# Antibody replacements at a phenylalanine patch on sterol carrier protein

A phenylalanine, the middle one of three in a row on a helix, was the landmark of this site on the sterol carrier protein from Planococcaceae. The binder was an antibody Fv. All structures and outcomes here came from model predictions, and none from experiment.

Target: MSGVAINNLIEKIDQDGSGLRGYKNTIQFEFTDVGETYNVQFLEDKAVVVDEVERAACVVQITSENFEKLVAGELNPQTAFFFGKIKAKGDLSQLLKLSSILDYYQK

Starting Fv: VH: EVQLVESGPGLVKPSETLSLTCTVSRFSDGLYVLTWIRQPPGKGLEWIGGIASNGRTFYSSWAKSRVTISVDTSKNQFSLKLSSVTAADTAVYYCARIPYSETGGFSGLDLWGQGTLVTVSS VL: DIQMTQSPSSLSASVGDRVTITCQSIKSSEGIPLGWYQQKPGKAPKLLIYEASKLQSGVPSRFSGSGSGTDFTLTISSLQPEDFATYYCAGQDVFTGLMTFGQGTKVEIK

Predicted complex (target, then binder):
């Protein structure tokens, strides 16, 4: 389920990349319930999953269920981090950018 | 219904440790942050710090060296310890919460205790 | 390290007046939710407004909040006798967990 939700988000971005507002960075999602990792590379007007990265700007540790809520607009990334529902490391300001991106594509 | 009640000694001697407990009538199934705020007599509100449901702590810059905040969910209690007190630490101390909302932004401090006065005096 | 400055520090008004209180963040940071609180003498503060403009449940609709970025306003459209109190804004940094209160605005009867 985690890979489907990621691919659906990427498809929305590919159809209309303007929601990234030029964002260029890599966020790694570690799915703690299934042991899978996805590196999502945002490239200003599109996004791709890459197999390996030297360094992601932010690493988000989340369950598959919570990630599905995240992309569906049922979970806010920065509030989830603040209250301890998800864990994150690296550049935590990227959670604000992620929240903005997800708000755009949930419509 | 959730209620917060502060308790602890009303008088603390200089250089000693101030210890306060906030009793939560029921820890809810939801996530939240429990916080401590103080108000010196006749002055404004000053945030001290807080603790999230998962044990993550937050401290104001002045509090980092002097304050320990902890939670004991088995006793429905969360605690404040403030070391090396002076007269400047005389205040009403409040506990309060920020409730979690999955889809909402940040709710404010929607529930406060009644406050307890702590006087630092010899 | 958020700093919040309220204006004015006090004001006098009559029942029925429109009252406006402002709050300014000196160190602006994106993602700083802003709340407004009312405190009467001897009582704990009470939440009025969260996320700058959202009315807390049970708070009369004469209270409203507006603003974004660094500048925020609390408005009482028609002051009532029970509204004479001290008002505080508060900002929350979602990444550090820091919260900061403004210094307060005392609303007194004229």
């Amino acid at each position: 389920m985690s890979g489907v939700a990621i691919n659906n988000l990427i498809e929305k971005i590919d159809q209309d990349g303007s929601g990234l507002r030029g964002y260029k960075n890599t966020i790694q999602f570690e799915f703690t319930d299934v042991g899978e990792t996805y590196n999502v590379q945002f490239l200003e007007d599109k996004a791709v999953v890459v197999d390996e990265v030297e360094r992601a700007a932010c690493v988000v540790q989340i369950t598959s269920e919570n990630f599905e809520k995240l992309v569906a607009g049922e979970l806010n990334p920065q509030t989830a981090f603040f209250f301890g529902k998800i864990k994150a490391k690296g550049d935590l300001s990227q959670l604000l950018k992620l929240s903005s991106i997800l708000d755009y594509y949930q419509k | 219904e959730v209620q917060l009640v502060e308790s602890g000694p009303g008088l603390v001697k200089p250089s000693e440790t101030l210890s306060l407990t906030c009793t939560v009538s029921r820890f809810s199934d939801g996530l939240y942050v429990l916080t401590w705020i103080r108000q010196p007599p006749g002055k404004g509100l000053e945030w001290i710090g807080g603790i999230a449901s998962n044990g993550r702590t937050f401290y104001s810059s002045w509090a980092k060296s002097r304050v320990t905040i902890s939670v004991d969910t088995s006793k429905n209690q969360f605690s404040l310890k403030l070391s090396s007190v002076t007269a400047a630490d005389t205040a009403v101390y409040y506990c309060a919460r920020i409730p979690y909302s999955e889809t909402g932004g940040f709710s404010g401090l929607d529930l406060w205790g009644q406050g307890t006065l702590v006087t630092v005096s010899s | 390290d958020i700093q919040m400055t309220q204006s004015p520090s006090s004001l006098s008004a009559s029942v029925g007046d429109r009252v406006t209180i402002t709050c300014q963040s000196i160190k602006s940071s994106e993602g700083i939710p802003l709340g407004w609180y009312q405190q009467k003498p001897g009582k704990a503060p009470k939440l009025l407004i969260y996320e700058a403009s959202k009315l807390q449940s049970g708070v009369p609709s004469r209270f409203s909040g507006s603003g974004s970025g660094t500048d925020f306003t609390l408005t009482i459209s028609s002051l009532q006798p029970e509204d004479f109190a001290t008002y505080y804004c508060a900002g929350q940094d979602v990444f550090t967990g820091l919260m900061t209160f403004g210094q307060g605005t005392k609303v007194e009867i004229k």

Numbering is sequential along each chain, with no antibody scheme. That middle phenylalanine was target F82, flanked by F81 and F83. Each mutant was made from, and compared with, the best design so far, called the parent.

## The heavy loops around the aromatic patch

The first mutant combined heavy L31D, N54S, F58D and E102D. In the parent, L31 lay against target F83 and K85, N54 grazed G84, and F58 rested on F82. E102 formed salt bridges with target K69 and K85, touched L75 and made a backbone hydrogen bond with N76.

With these replacements, the target was predicted to be held about equally tightly, so the parent stayed. Heavy D102 kept L75 and N76 but lost its salt bridges, while D31 paired with K85. Heavy S54 settled against G84 and D58 had no lasting contact. Light V94 gained F82, and light E30 lost L96. Gains and losses may have cancelled.

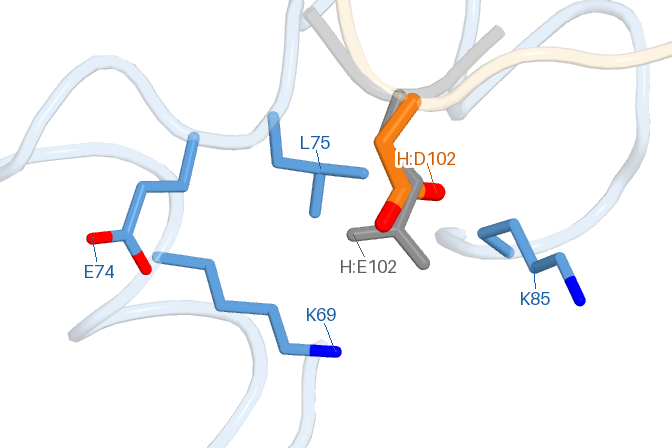
Heavy E102D near target K69, E74, L75 and K85, with the old side chain gray, the new one orange and target residues blue. These views use one predicted model apiece and draw its polar contacts as dashes; the text goes by what most predictions agree on, which may be fewer bonds.

Heavy N54L put a leucine in place of the CDR-H2 asparagine that grazed target G84. The mutant came out as a likely much looser binder than the parent. It could not be placed reliably on the target, so there were no new contacts to read. A branched, wholly nonpolar side chain may have suited this end of the helix poorly.

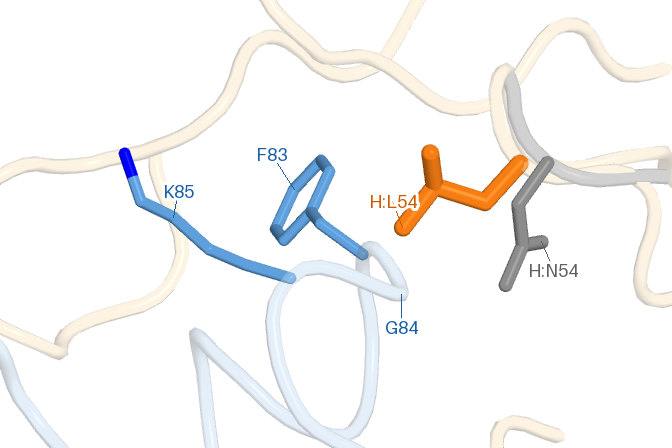
Heavy N54L, overlaid on the parent's pose, with target F83, G84 and K85.

Heavy N54T, F58D and T103S came together with light A52I. Heavy N54 and F58 had sat by target G84 and F82, and T103 against E74, while light A52 had no regular partner. The set was likely detrimental to binding relative to the parent. Its placement was uncertain, and no single replacement could be blamed.

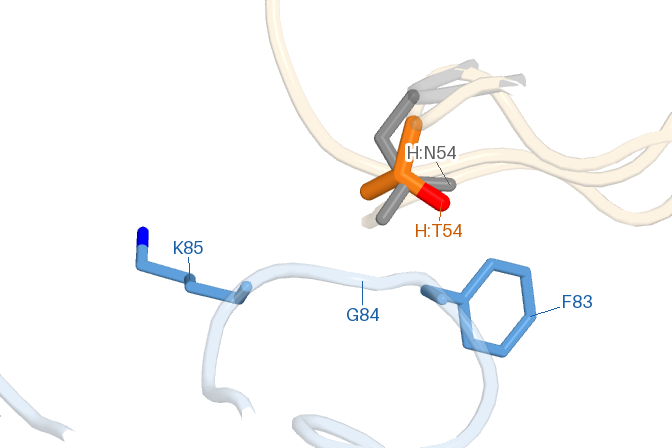
Heavy N54T, overlaid on the parent's pose, with target F83, G84 and K85.

Another mutant carried heavy R56Y, Y100F, E102L and F106L. R56 had leaned on target F81, Y100 on T79 and F83, and F106 on Q78, T79, F82 and F83, while E102 paired with the lysines. What followed for predicted binding was a large impairment, with no dependable pose. Leucine cannot form a salt bridge, and the aromatic contacts were reshaped at the same time, so several causes were plausible.

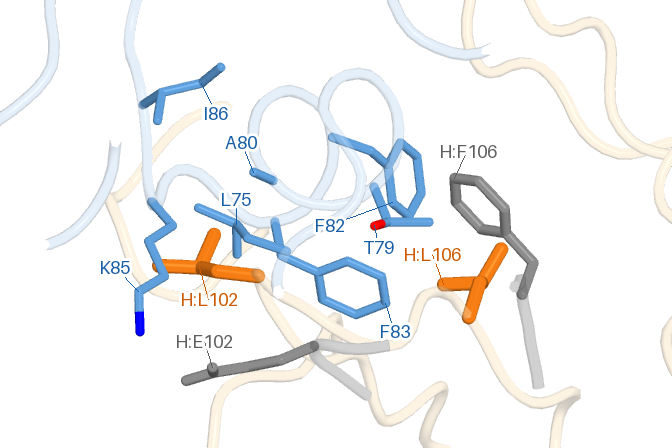
Heavy E102L and F106L, overlaid on the parent's pose, with target L75, T79, A80, F82, F83, K85 and I86.

## Side chains bordering target F81, F82 and F83

Light V94T altered a CDR-L3 valine that only brushed target Q78, F81 and F82. The computed verdict for binding was impairment, and the pose was unsettled. Threonine is close to valine in shape, so the likely problem was a hydroxyl replacing a methyl beside the rings.

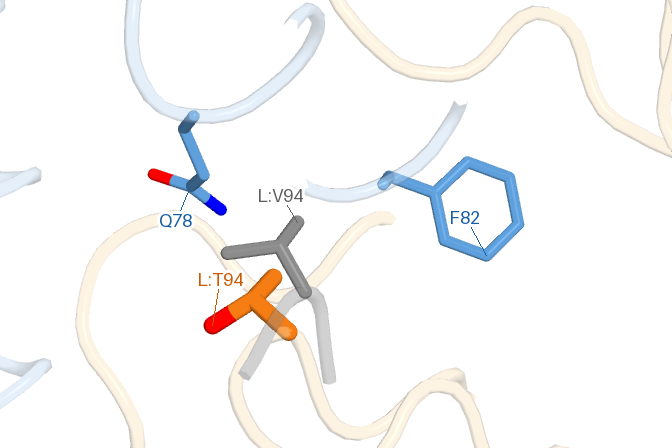
Light V94T with target Q78 and F82.

Heavy F58D, on its own, replaced the CDR-H2 ring resting on target F82. The predicted interaction suffered badly, and no reliable complex emerged. A carboxylate is costly to shield from water and a poor partner for a phenyl ring. The first mutant had included this replacement with no net loss, which suggested that its companions had compensated.

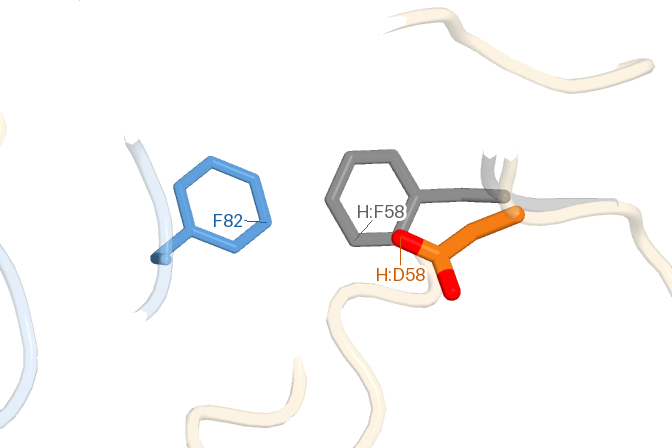
Heavy F58D, overlaid on the parent's pose, with target F82.

Light V94Q put a longer side chain at the valine skimming target Q78, F81 and F82. With it, the target was expected to be held more weakly, and the binding geometry was unclear. Threonine and glutamine differ in shape but are both polar, so this position seemed to prefer a nonpolar residue.

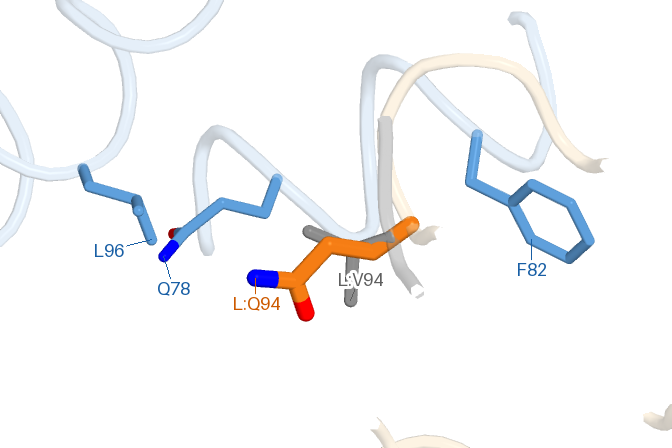
Light V94Q with target Q78, F82 and L96.

Heavy Y32D replaced a CDR-H1 tyrosine in glancing contact with target F83. The mutant was predicted to bind on par with the parent and was not carried forward. D32 made no persistent contact. Heavy S53 gained a hydrogen bond to the backbone of target F83, while heavy L31 lost F83 and K85 and heavy Y100 lost T79. The tyrosine itself apparently contributed little.

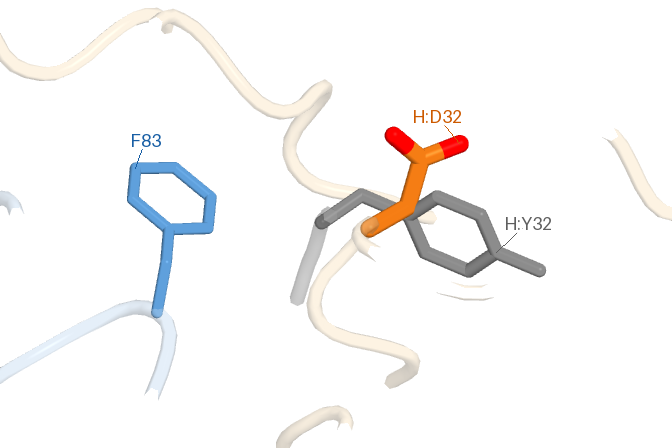
Heavy Y32D with target F83.

Heavy R56K kept the positive charge of the CDR-H2 arginine lying against target F81. It was likely detrimental to binding, and its pose could not be trusted. Charge alone did not seem to suffice: arginine's flat guanidinium can lie against rings and donate hydrogen bonds in ways that lysine's amine cannot match.

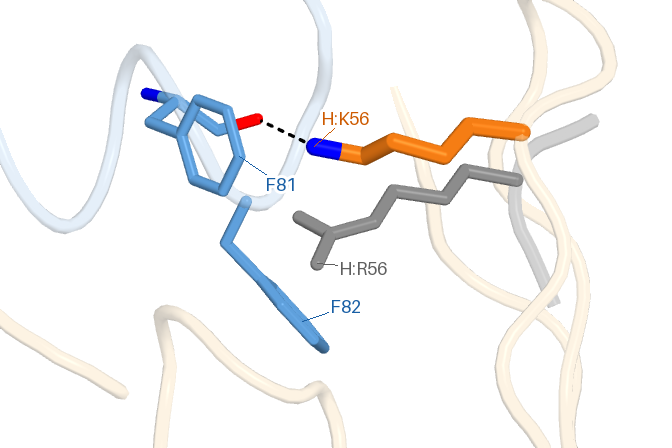
Heavy R56K with target F81 and F82.

Heavy F58Y added a hydroxyl to the ring that met target F82. The predicted consequence was a large impairment of binding, without a convincing placement. Taken with the aspartate, this suggested a spot that disliked polar groups, and perhaps extra length too.

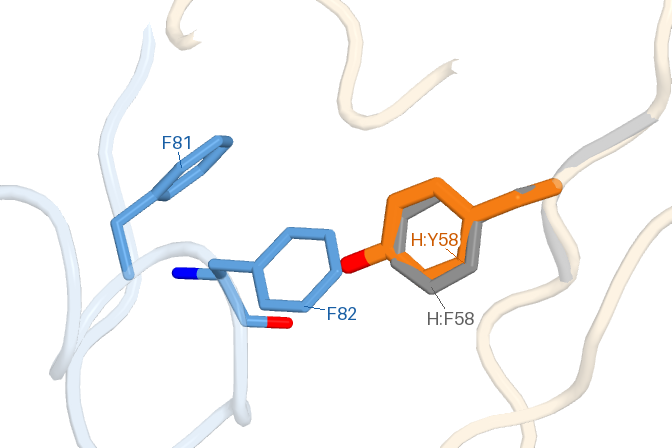
Heavy F58Y, overlaid on the parent's pose, with target F81 and F82.

## CDR-H3 and the flanks of the helix

Heavy N54H, E102D and G105F were combined with light P33R. Heavy N54 had grazed target G84 and G105 had grazed T79, while E102 engaged K69, L75, N76 and K85. Light P33 had no regular contact. The computed verdict for binding was a large improvement, and this mutant became the parent.

Heavy H54 now lay against target F83. D102 kept L75, the N76 backbone bond and the K85 salt bridge, though not K69. Heavy F105 found no lasting partner, and light R33 just reached Q78. Elsewhere on the heavy chain, A52 gained F83 and Y100 gained F82, while L31 lost K85, V33 lost F83 and R56 lost F81. Histidine, flat yet polar, may have suited the helix end where leucine had not, but none of these replacements was tested alone.

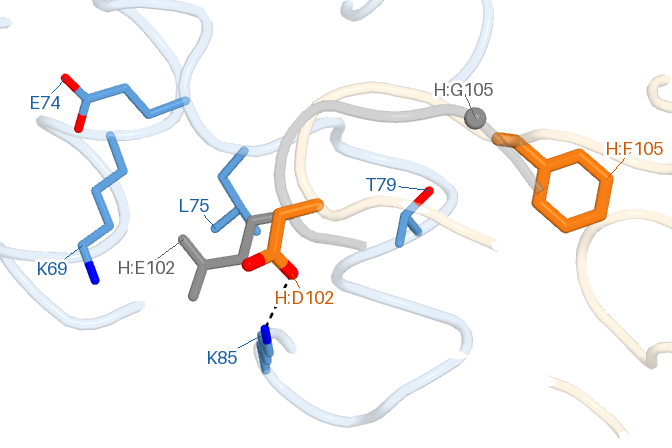
Heavy E102D and G105F with target K69, E74, L75, T79 and K85.

## Light CDR-L3 and the leucine-rich helix

Light F95G removed a ring that, in the new parent, spanned target F81, L92, S93, L95 and L96. The interaction was predicted to suffer heavily, and no credible pose remained. Glycine offered nothing to cover this greasy surface and may also have loosened the loop.

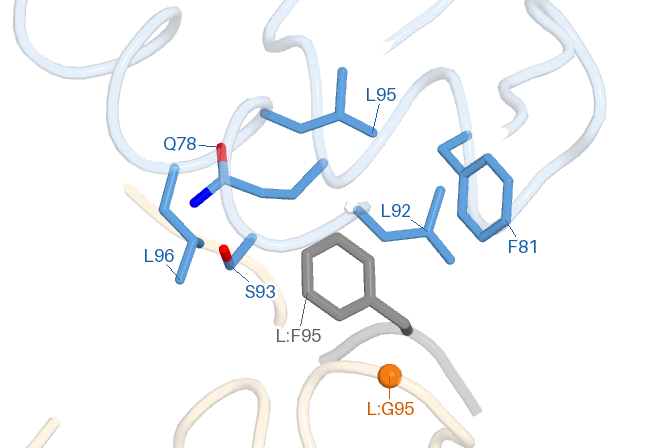
Light F95G, overlaid on the parent's pose, with target Q78, F81, L92, S93, L95 and L96.

Light F95M swapped the same ring, seated between target F81 and the leucines, for a flexible nonpolar chain. The target was expected to be held more weakly. Light M95 reached Q78, F81, L95 and L96 but missed L92 and S93, and heavy Y100 lost F82. Methionine seemed only a partial substitute for a broad, rigid ring.

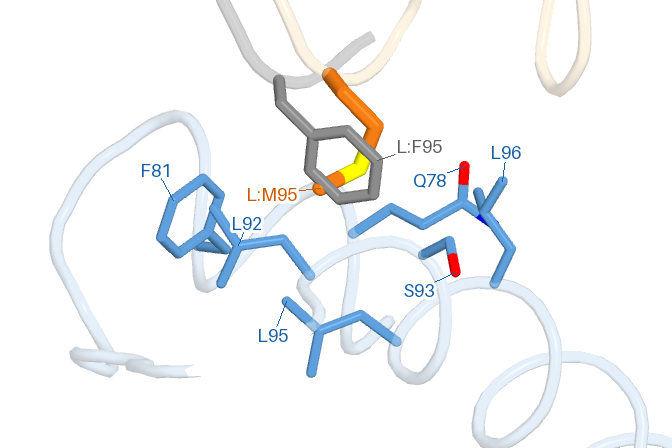
Light F95M with target Q78, F81, L92, S93, L95 and L96.

## The heavy-chain face of the helix

Heavy F58L exchanged the ring on target F82 for a smaller aliphatic side chain. The mutant came out as a likely tighter binder and became the parent. L58 still touched F82, and heavy A52 now did too, although heavy Y100 no longer did. Light F95 gained Q78 and lost S93. Unlike aspartate and tyrosine, tried in the earlier parent, leucine kept the spot nonpolar, and its smaller size may have let F82 sit closer.

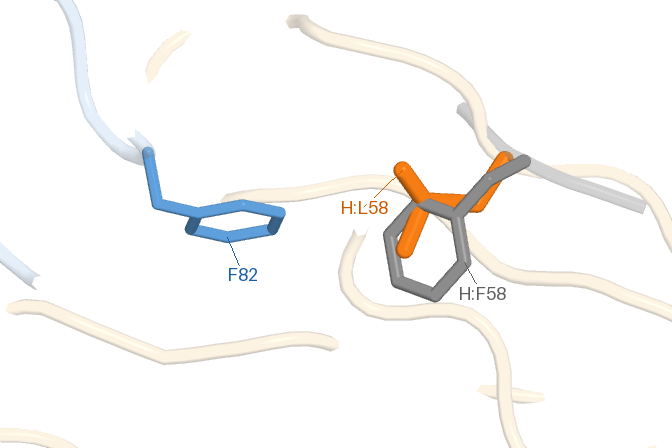
Heavy F58L with target F82.

Heavy F106Y added a hydroxyl to a CDR-H3 ring that had touched the helix at the start but had no persistent target contact in this parent. It was likely beneficial for binding and was kept. Y106 made no lasting contact either, and the only gain was light F95 returning to target S93. The contacts did not explain the result.

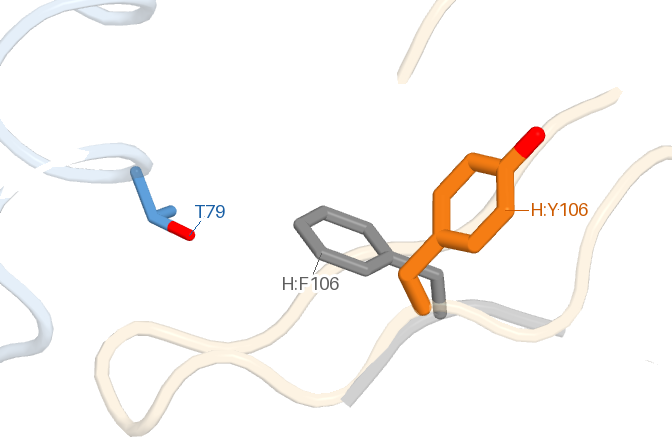
Heavy F106Y with target T79.

## The whole interface

The best design carried heavy N54H, F58L, E102D, G105F and F106Y with light P33R. It was predicted to bind far better than the starting Fv, with a confidently modelled interface.

Final Fv: VH: EVQLVESGPGLVKPSETLSLTCTVSRFSDGLYVLTWIRQPPGKGLEWIGGIASHGRTLYSSWAKSRVTISVDTSKNQFSLKLSSVTAADTAVYYCARIPYSDTGFYSGLDLWGQGTLVTVSS VL: DIQMTQSPSSLSASVGDRVTITCQSIKSSEGIRLGWYQQKPGKAPKLLIYEASKLQSGVPSRFSGSGSGTDFTLTISSLQPEDFATYYCAGQDVFTGLMTFGQGTKVEIK

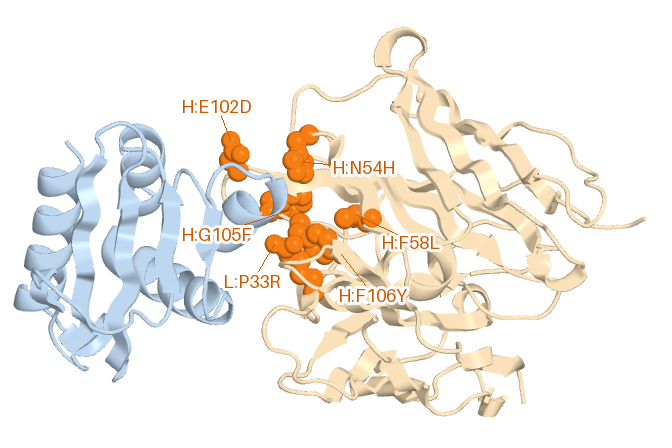
The final complex, with the target pale blue, the binder pale orange and side chains that differ from the start as orange spheres.

The predictions favored enclosing target F82 and F83. In the final model, heavy V33, A52, R56 and L58 surrounded F82, while heavy L31, A52, H54 and Y100 covered F83. Heavy H54 and R56 also hydrogen bonded to the F82 backbone. Leucine was preferred at heavy 58 and arginine at heavy 56, while histidine at heavy 54 had support only as part of a combination.

On one flank, the models favored phenylalanine at light 95, bridging target F81 and the L92 to L96 stretch, with nonpolar valine beside it at light 94. On the other, they retained an acidic residue at heavy 102, paired with target K85 and backbone-bonded to N76. Tyrosine was favored at heavy 106 for unclear reasons.

The predictions argued against polar side chains at heavy 58 or light 94, leucine at heavy 54, lysine at heavy 56, and giving up the ring at light 95.